The target was a type II toxin-antitoxin system RelE/ParE family toxin from Pseudomonadota, possibly a single domain of it.

Target sequence: MNAQHAHKLKLILSAMHVAEQADDLRAPASWRLHTLSGRYVGYWSLTVNGNWRVIFKFVGNDIELVDYLDYH

Starting binder sequence: MPRPNGLRVRIKLEFEFEGKTITMNFPATAKNILEVKRELRRILKIVEGDEKARERVEHYLRVMDVALEVYLEIEAANQ

Modelled complex:
Amino acid sequence: MNAQHAHKLKLILSAMHVAEQADDLRAPASWRLHTLSGRYVGYWSLTVNGNWRVIFKFVGNDIELVDYLDYH
Amino acid sequence: MPRPNGLRVRIKLEFEFEGKTITMNFPATAKNILEVKRELRRILKIVEGDEKARERVEHYLRVMDVALEVYLEIEAANQ
Repeated sequence: MNAQHAHKLKLILSAMHVAEQADDLRAPASWRLHTLSGRYVGYWSLTVNGNWRVIFKFVGNDIELVDYLDYH
Repeated sequence: MPRPNGLRVRIKLEFEFEGKTITMNFPATAKNILEVKRELRRILKIVEGDEKARERVEHYLRVMDVALEVYLEIEAANQ
């Protein structure tokens, strides 16, 4: 994981810690917050960089952060 | 308005080894992240001969390093 990738991940984790709802994660636009389908139905995605994403789900008052995936 | 009682982050790690899915799921705290890092280092020795599992565990160790820095900072600010 390069320094740029680590920095973006820190920003995302910090934002999730204080978020009250999904819309709190909609800025910055470069994160491209959106929902997923298929096996990840019910999950949300944020972009770390082109191929790397943070996948998460709301479970009651918790955000369950699931994975850091390389999407092609 | 700042909310110390906002949504809580849980971290789920998941990888395949010997045809089985290994899962860790825990609340994101500095203490828990440290414990998971120790377990991942132990697991790394077990999966060393499986390239895909080894690379996945190494990836998670790097992610936990970043998460630890974040949660140490958050928890220090809340003291």

All structures and changes in binding described here were computed predictions, not laboratory measurements.

With lysine in place of Asn25, on the binder's second strand, the first candidate was expected to bind about as tightly as the starting design. The hydrogen bond to target Glu64 became a salt bridge. The added charge attraction may have been offset by the cost of ordering a flexible lysine and stripping its water. The starting design remained the template.

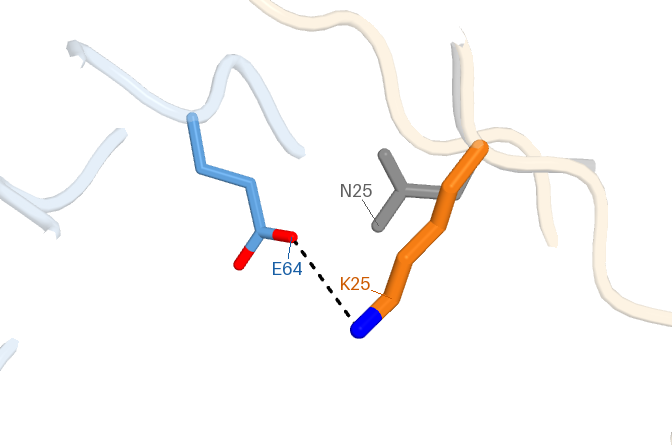
Lysine in place of Asn25 beside target Glu64, with the old side chain gray, the new one orange and the target blue. Here and below, any dashes link polar atoms that lie close in one sampled model; the text goes by what most predictions agree on, which may be fewer bonds.

For the candidate with phenylalanine in place of Ala67, in the binder's second helix, the predicted strength of binding grew greatly. Alanine had only grazed target Leu13, whereas the ring lay against target Leu9, Leu65 and Tyr68, probably filling a hydrophobic space between the target's helix and strand. Other contacts shifted too: binder Val9 reached target His17 and Leu65, and binder Ile11 also met Leu65, while binder His59 left target Trp52 and binder Val66 left target Ala6 and Leu9. This candidate became the template.

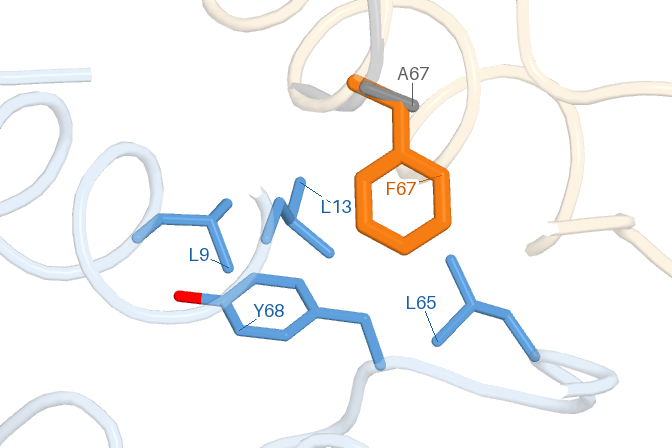
Phenylalanine in place of Ala67, the old binder laid onto the new pose, with target Leu9, Leu13, Leu65 and Tyr68.

Following the introduction of serine in place of Val63, in the same helix, the binder was predicted to bind more weakly than the template. Valine had rested against target Tyr68, and serine instead formed a hydrogen bond to that residue's backbone. A bond that competes with water was apparently poor compensation for the lost nonpolar contact. Val63 was kept.

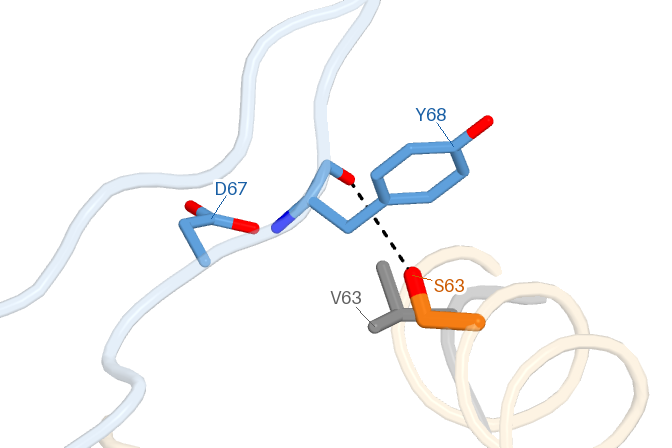
Serine in place of Val63, with target Asp67 and Tyr68.

With phenylalanine in place of both Leu7 and Glu69, the binder was expected to bind more tightly. In the template, Leu7, in the loop before the first strand, had only brushed target His17. Phe7 made a backbone hydrogen bond with target Ala19 and settled among target Ala19, Glu20, Gln21, Phe58, Asn61, Asp62 and Ile63. In the second helix, Phe69 kept the glutamate's contact with target Met1 and added target Ala6. Both rings plausibly buried more surface, but their contributions could not be separated. Both were carried into the new template.

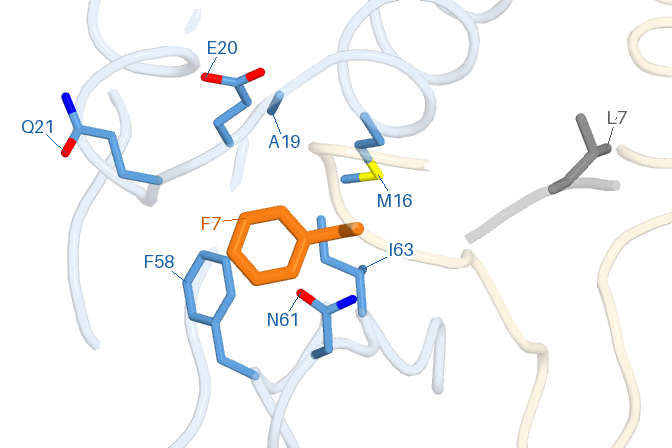
Phenylalanine in place of Leu7, the old binder laid onto the new pose, with target residues including Ala19, Phe58 and Ile63.

For the candidate with threonine in place of Val70 and asparagine in place of Glu73, both in the second helix, the computed strength of binding held roughly steady. Threonine, similar in shape to valine, preserved the contacts with target Leu9, Lys10 and Leu13. Asparagine gave up the salt bridge to target Lys10 and hardly reached it, suggesting that this charge pair was dispensable. Neither replacement was retained.

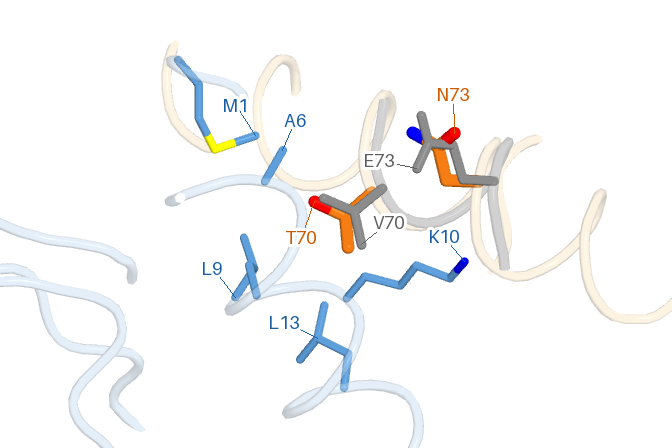
Threonine in place of Val70 and asparagine in place of Glu73, with target residues including Leu9, Lys10 and Leu13.

Following the introduction of tyrosine in place of Phe67, the binder was predicted to bind about as strongly as before. The ring still met target Leu9, Leu65 and Tyr68, so the site seemed to tolerate a hydroxyl without rewarding it. Binder His59 lost its packing against target Asp67, and binder Val70 against target Leu13, at no evident cost. Phe67 stayed.

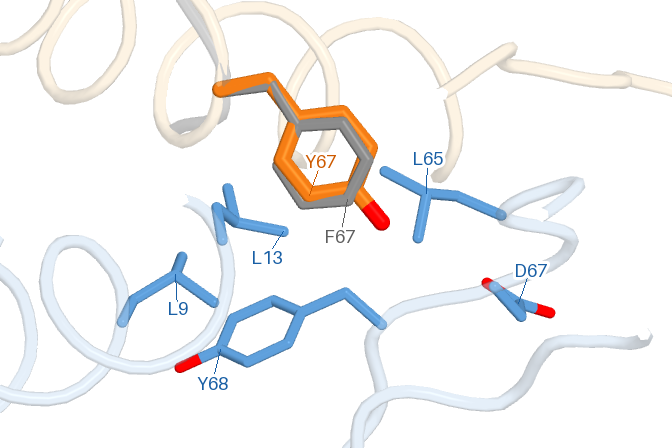
Tyrosine in place of Phe67, with target Leu9, Leu13, Leu65, Asp67 and Tyr68.

With methionine in place of Ile11, on the first strand, the binder was expected to bind about as tightly as the template. Either side chain covered target Leu65, so nonpolar character probably mattered more than exact shape. Binder Val70 traded target Leu13 for Ala6, while binder His59 and Val66 lost packing against target Asp67 and Tyr68, respectively. The template was unchanged.

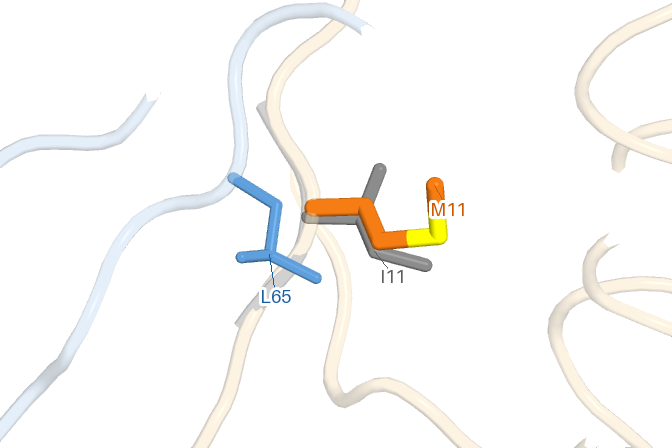
Methionine in place of Ile11, with target Leu65.

For the candidate with asparagine in place of Ala28, in a binder loop, the predicted strength of binding shrank. Alanine had made only glancing contact with target His17, and asparagine did no more with target Leu65. Binder His59 and Val70 shifted just as in the preceding candidate, so the contacts did not explain the decline. The replacement was dropped.

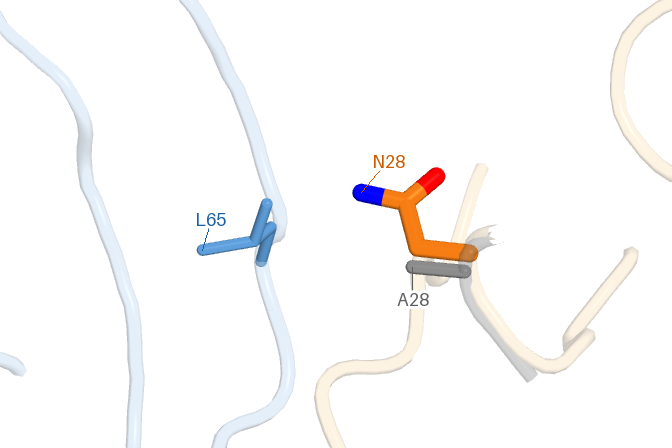
Asparagine in place of Ala28, with target Leu65.

Following the introduction of tryptophan in place of Arg8, on the first strand, the binder was modelled as binding more weakly. Arginine had formed a salt bridge with target Asp62 while its backbone hydrogen-bonded to target Asn61 and Ile63. Tryptophan kept only the bond to Ile63. An uncharged ring could not complement the aspartate, which probably contributed to the decline. Arg8 was kept.

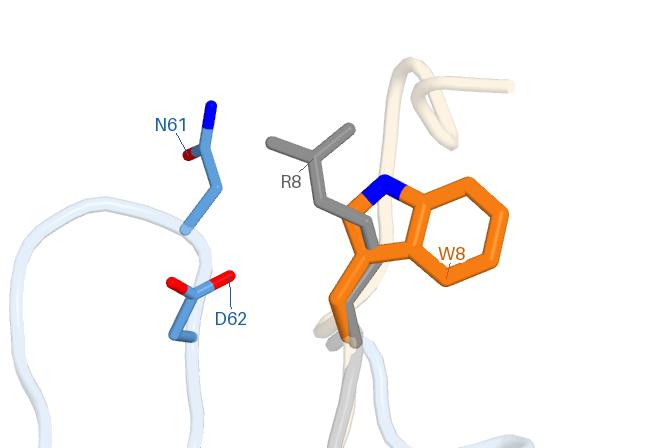
Tryptophan in place of Arg8, with target Asn61 and Asp62.

With alanine back in place of Phe67, the binder was expected to bind far less tightly. The contacts with target Leu9, Leu65 and Tyr68 vanished, leaving the methyl group without a consistent partner. Binder His59 and Val66 also lost packing against target Asp67 and Tyr68. The reversal supported reading the ring as a main hydrophobic anchor, even with Phe7 and Phe69 present, and the template kept it.

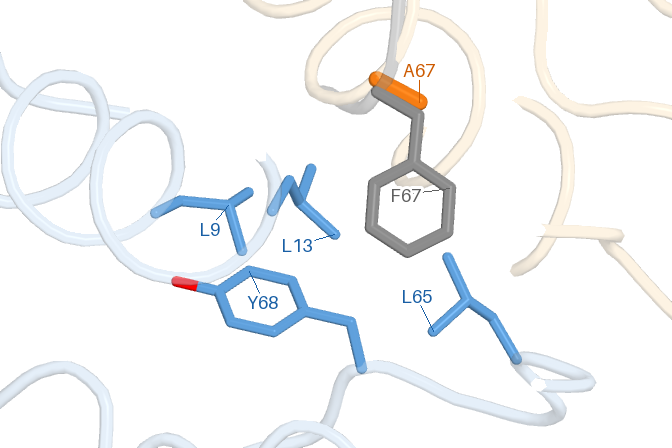
Alanine in place of Phe67, with target Leu9, Leu13, Leu65 and Tyr68.

For the candidate with methionine in place of Phe69, the computed strength of binding persisted at about the same level. Phenylalanine had leaned on target Met1 and Ala6, which methionine only skimmed. Close packing here therefore seemed unnecessary, hinting, without proof, that position 7 had mattered more in the earlier double replacement. Phe69 stayed.

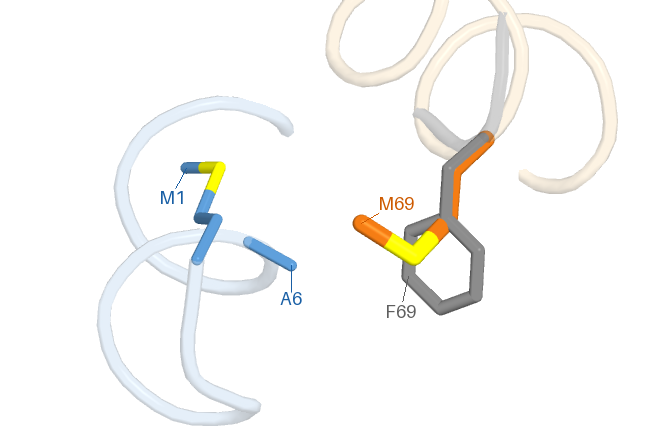
Methionine in place of Phe69, with target Met1 and Ala6.

Following the introduction of leucine in place of Lys12, on the first strand, the binder was predicted to bind about as strongly as before. Side-chain contact with target Glu64 was lost, but the backbone hydrogen bond with target Leu65 survived. Such strand pairing does not require a particular side chain, which may explain the tolerance. Leucine was not adopted.

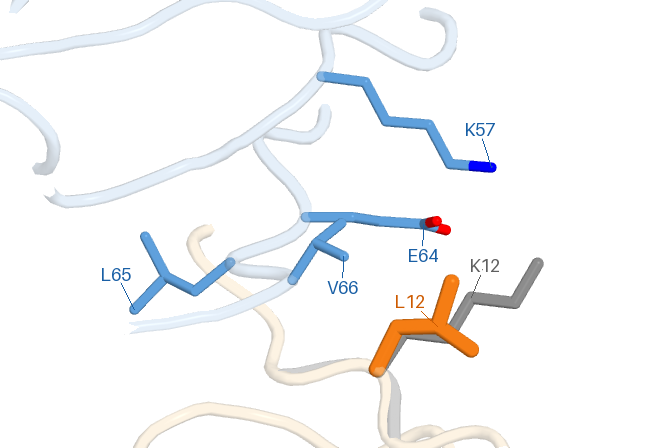
Leucine in place of Lys12, with target Lys57, Glu64, Leu65 and Val66.

With valine in place of Lys12, the binder was expected to bind about as tightly as the template. Valine, well suited to strands, kept both the contact with target Glu64 and the backbone bond with target Leu65. Binder Asn25 lost its hydrogen bond to Glu64, and binder His59 its packing against target Asp67. The positive charge again appeared unnecessary, and the template stood.

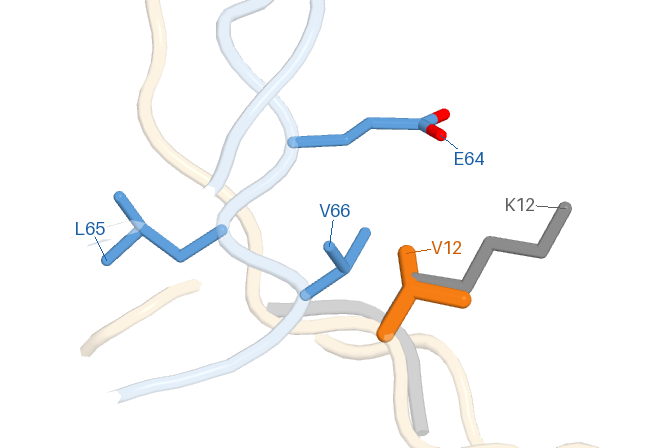
Valine in place of Lys12, with target Glu64, Leu65 and Val66.

For the candidate with serine in place of Asn25, the predicted strength of binding changed little. The shorter side chain scarcely reached target Glu64, and the hydrogen bond disappeared. Since neither removing this bond nor turning it into a salt bridge had mattered, the pairing probably contributed little. Asn25 remained.

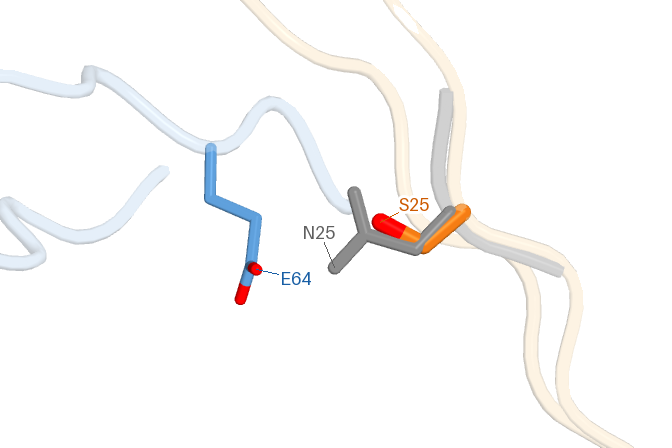
Serine in place of Asn25, with target Glu64.

Following the introduction of methionine in place of Gly6, in the loop before the first strand, the binder was modelled as binding about as strongly as before. Glycine had lightly touched target Val18, Ala19 and Glu20. Methionine lay against Val18, while binder His59 lost its packing against target Asp67. The new nonpolar contact was perhaps too peripheral to help, and it was not carried forward.

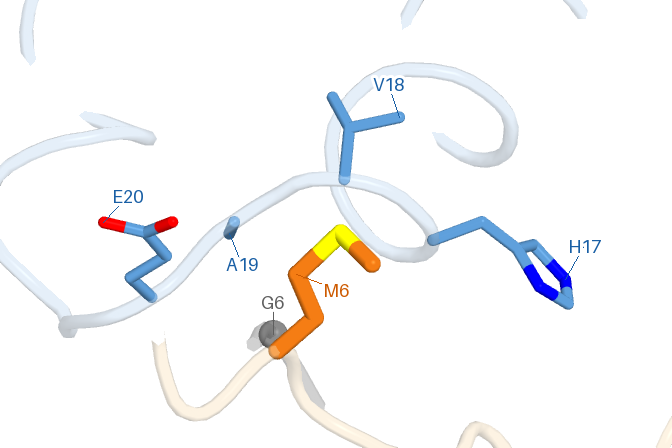
Methionine in place of Gly6, with target His17, Val18, Ala19 and Glu20.

With alanine in place of Phe7 and tyrosine in place of His59, the binder was expected to bind far less tightly. Ala7 kept the backbone bond with target Ala19 but packed against only target Asp62 and Ile63. In the second helix, Tyr59 retained the hydrogen bond to target Asp67, lost the packing against it, and bonded to the backbone of target Tyr68, which binder Val66 no longer contacted. Removing the broadly engaged Phe7 ring was the likelier cause, although neither replacement was tested alone. Both were discarded.

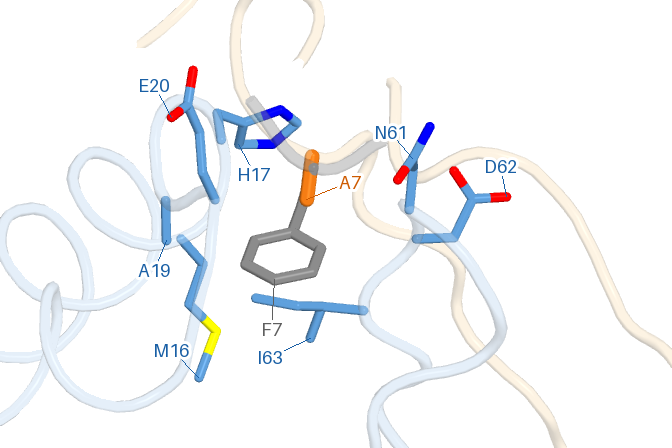
Alanine in place of Phe7, with target residues including Ala19, Glu20, Asn61, Asp62 and Ile63.

For the candidate with alanine in place of Val66, in the second helix, the computed strength of binding was largely maintained. Alanine still reached target Met1 and Tyr68, suggesting that a methyl group sufficed. Packing against target Lys10 passed from binder Ile74 to binder Glu73. The template kept valine.

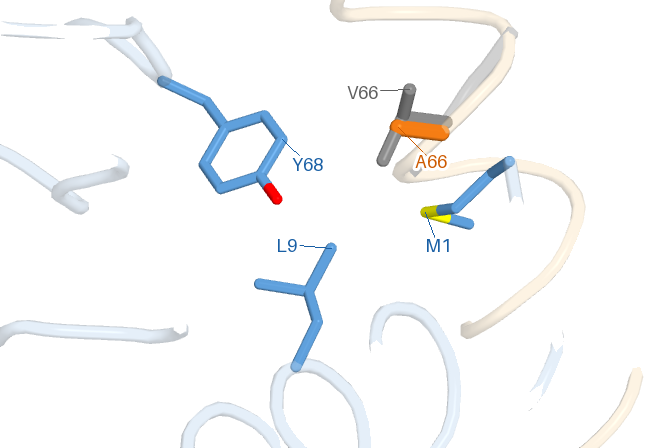
Alanine in place of Val66, with target Met1, Leu9 and Tyr68.

Following the introduction of tryptophan in place of Arg8 and histidine in place of Tyr60, the binder was predicted to bind more weakly. This time Trp8 kept the backbone bonds with target Asn61 and Ile63, making the salt bridge to target Asp62 the loss common to both tryptophan candidates. In the second helix, Tyr60 had only grazed target Val66, and histidine found no lasting partner. Binder Ile74 also left target Lys10. Tryptophan alone had caused a similar predicted decline and could account for this one. Neither replacement was kept.

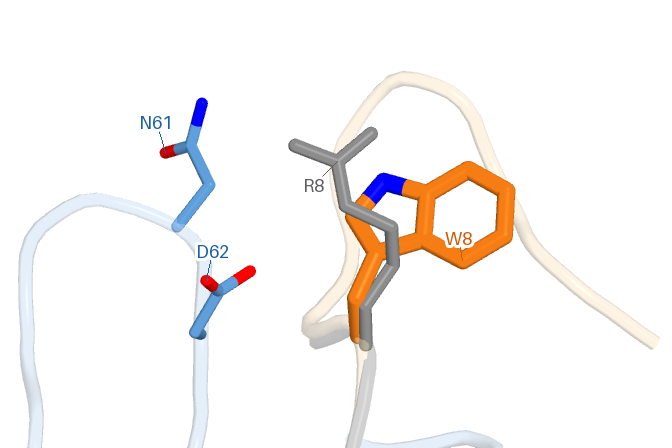
Tryptophan in place of Arg8, with target Asn61 and Asp62.

With tyrosine in place of Phe7 and alanine in place of Val9, the binder was expected to bind less tightly. Tyr7 kept most of the ring's contacts but left target Glu20, and its backbone bonding moved from target Ala19 to Met16 and His17. On the first strand, Val9 had nestled against target Met16, His17 and Leu65, whereas alanine only brushed target His17, Ile63 and Leu65. The thinner packing, the altered loop bonding or both could have been responsible. The template was retained.

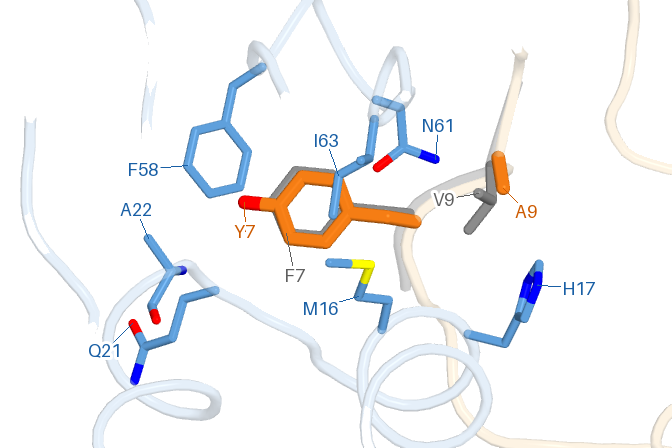
Tyrosine in place of Phe7 and alanine in place of Val9, with target residues including Met16, His17, Phe58 and Ile63.

The best design overall carried phenylalanine in place of Leu7, Ala67 and Glu69. Its interface was modelled with confidence, and it was predicted to bind far more strongly than the starting design.

Final binder sequence: MPRPNGFRVRIKLEFEFEGKTITMNFPATAKNILEVKRELRRILKIVEGDEKARERVEHYLRVMDVFLFVYLEIEAANQ

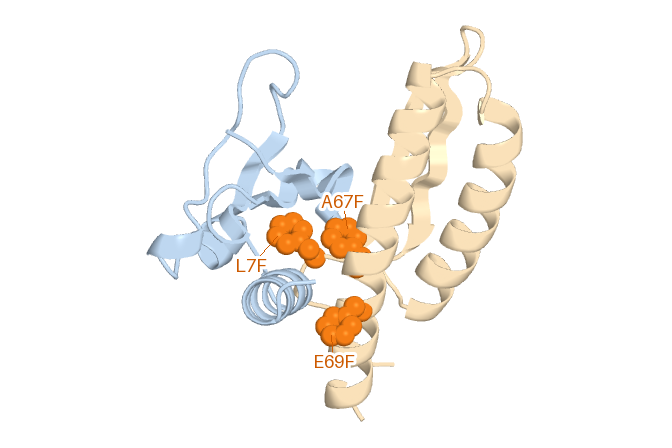
The whole final complex, with the target pale blue, the binder pale orange and side chains differing from the start as orange spheres.

The predictions favored a binder that paired its first strand with the target's, through backbone bonds from binder residues 8, 10 and 12 to target Asn61, Ile63 and Leu65, and set hydrophobic side chains alongside. The clearest preference was for an aromatic ring, phenylalanine or tyrosine, at binder position 67, against target Leu9, Leu65 and Tyr68. They also favored nonpolar Val63 against target Tyr68 and positively charged Arg8 opposite target Asp62. Phe7 near target Phe58 and Ile63, and Val9 against target Met16, His17 and Leu65, looked valuable too, though that evidence came from paired replacements.

Binder positions 6, 11, 12, 25, 66, 69, 70 and 73 tolerated the alternatives tried, with no predicted gain. The choices to avoid were alanine at 67, serine at 63, tryptophan at 8 and asparagine at 28, along with the pairs Ala7 with Tyr59 and Tyr7 with Ala9.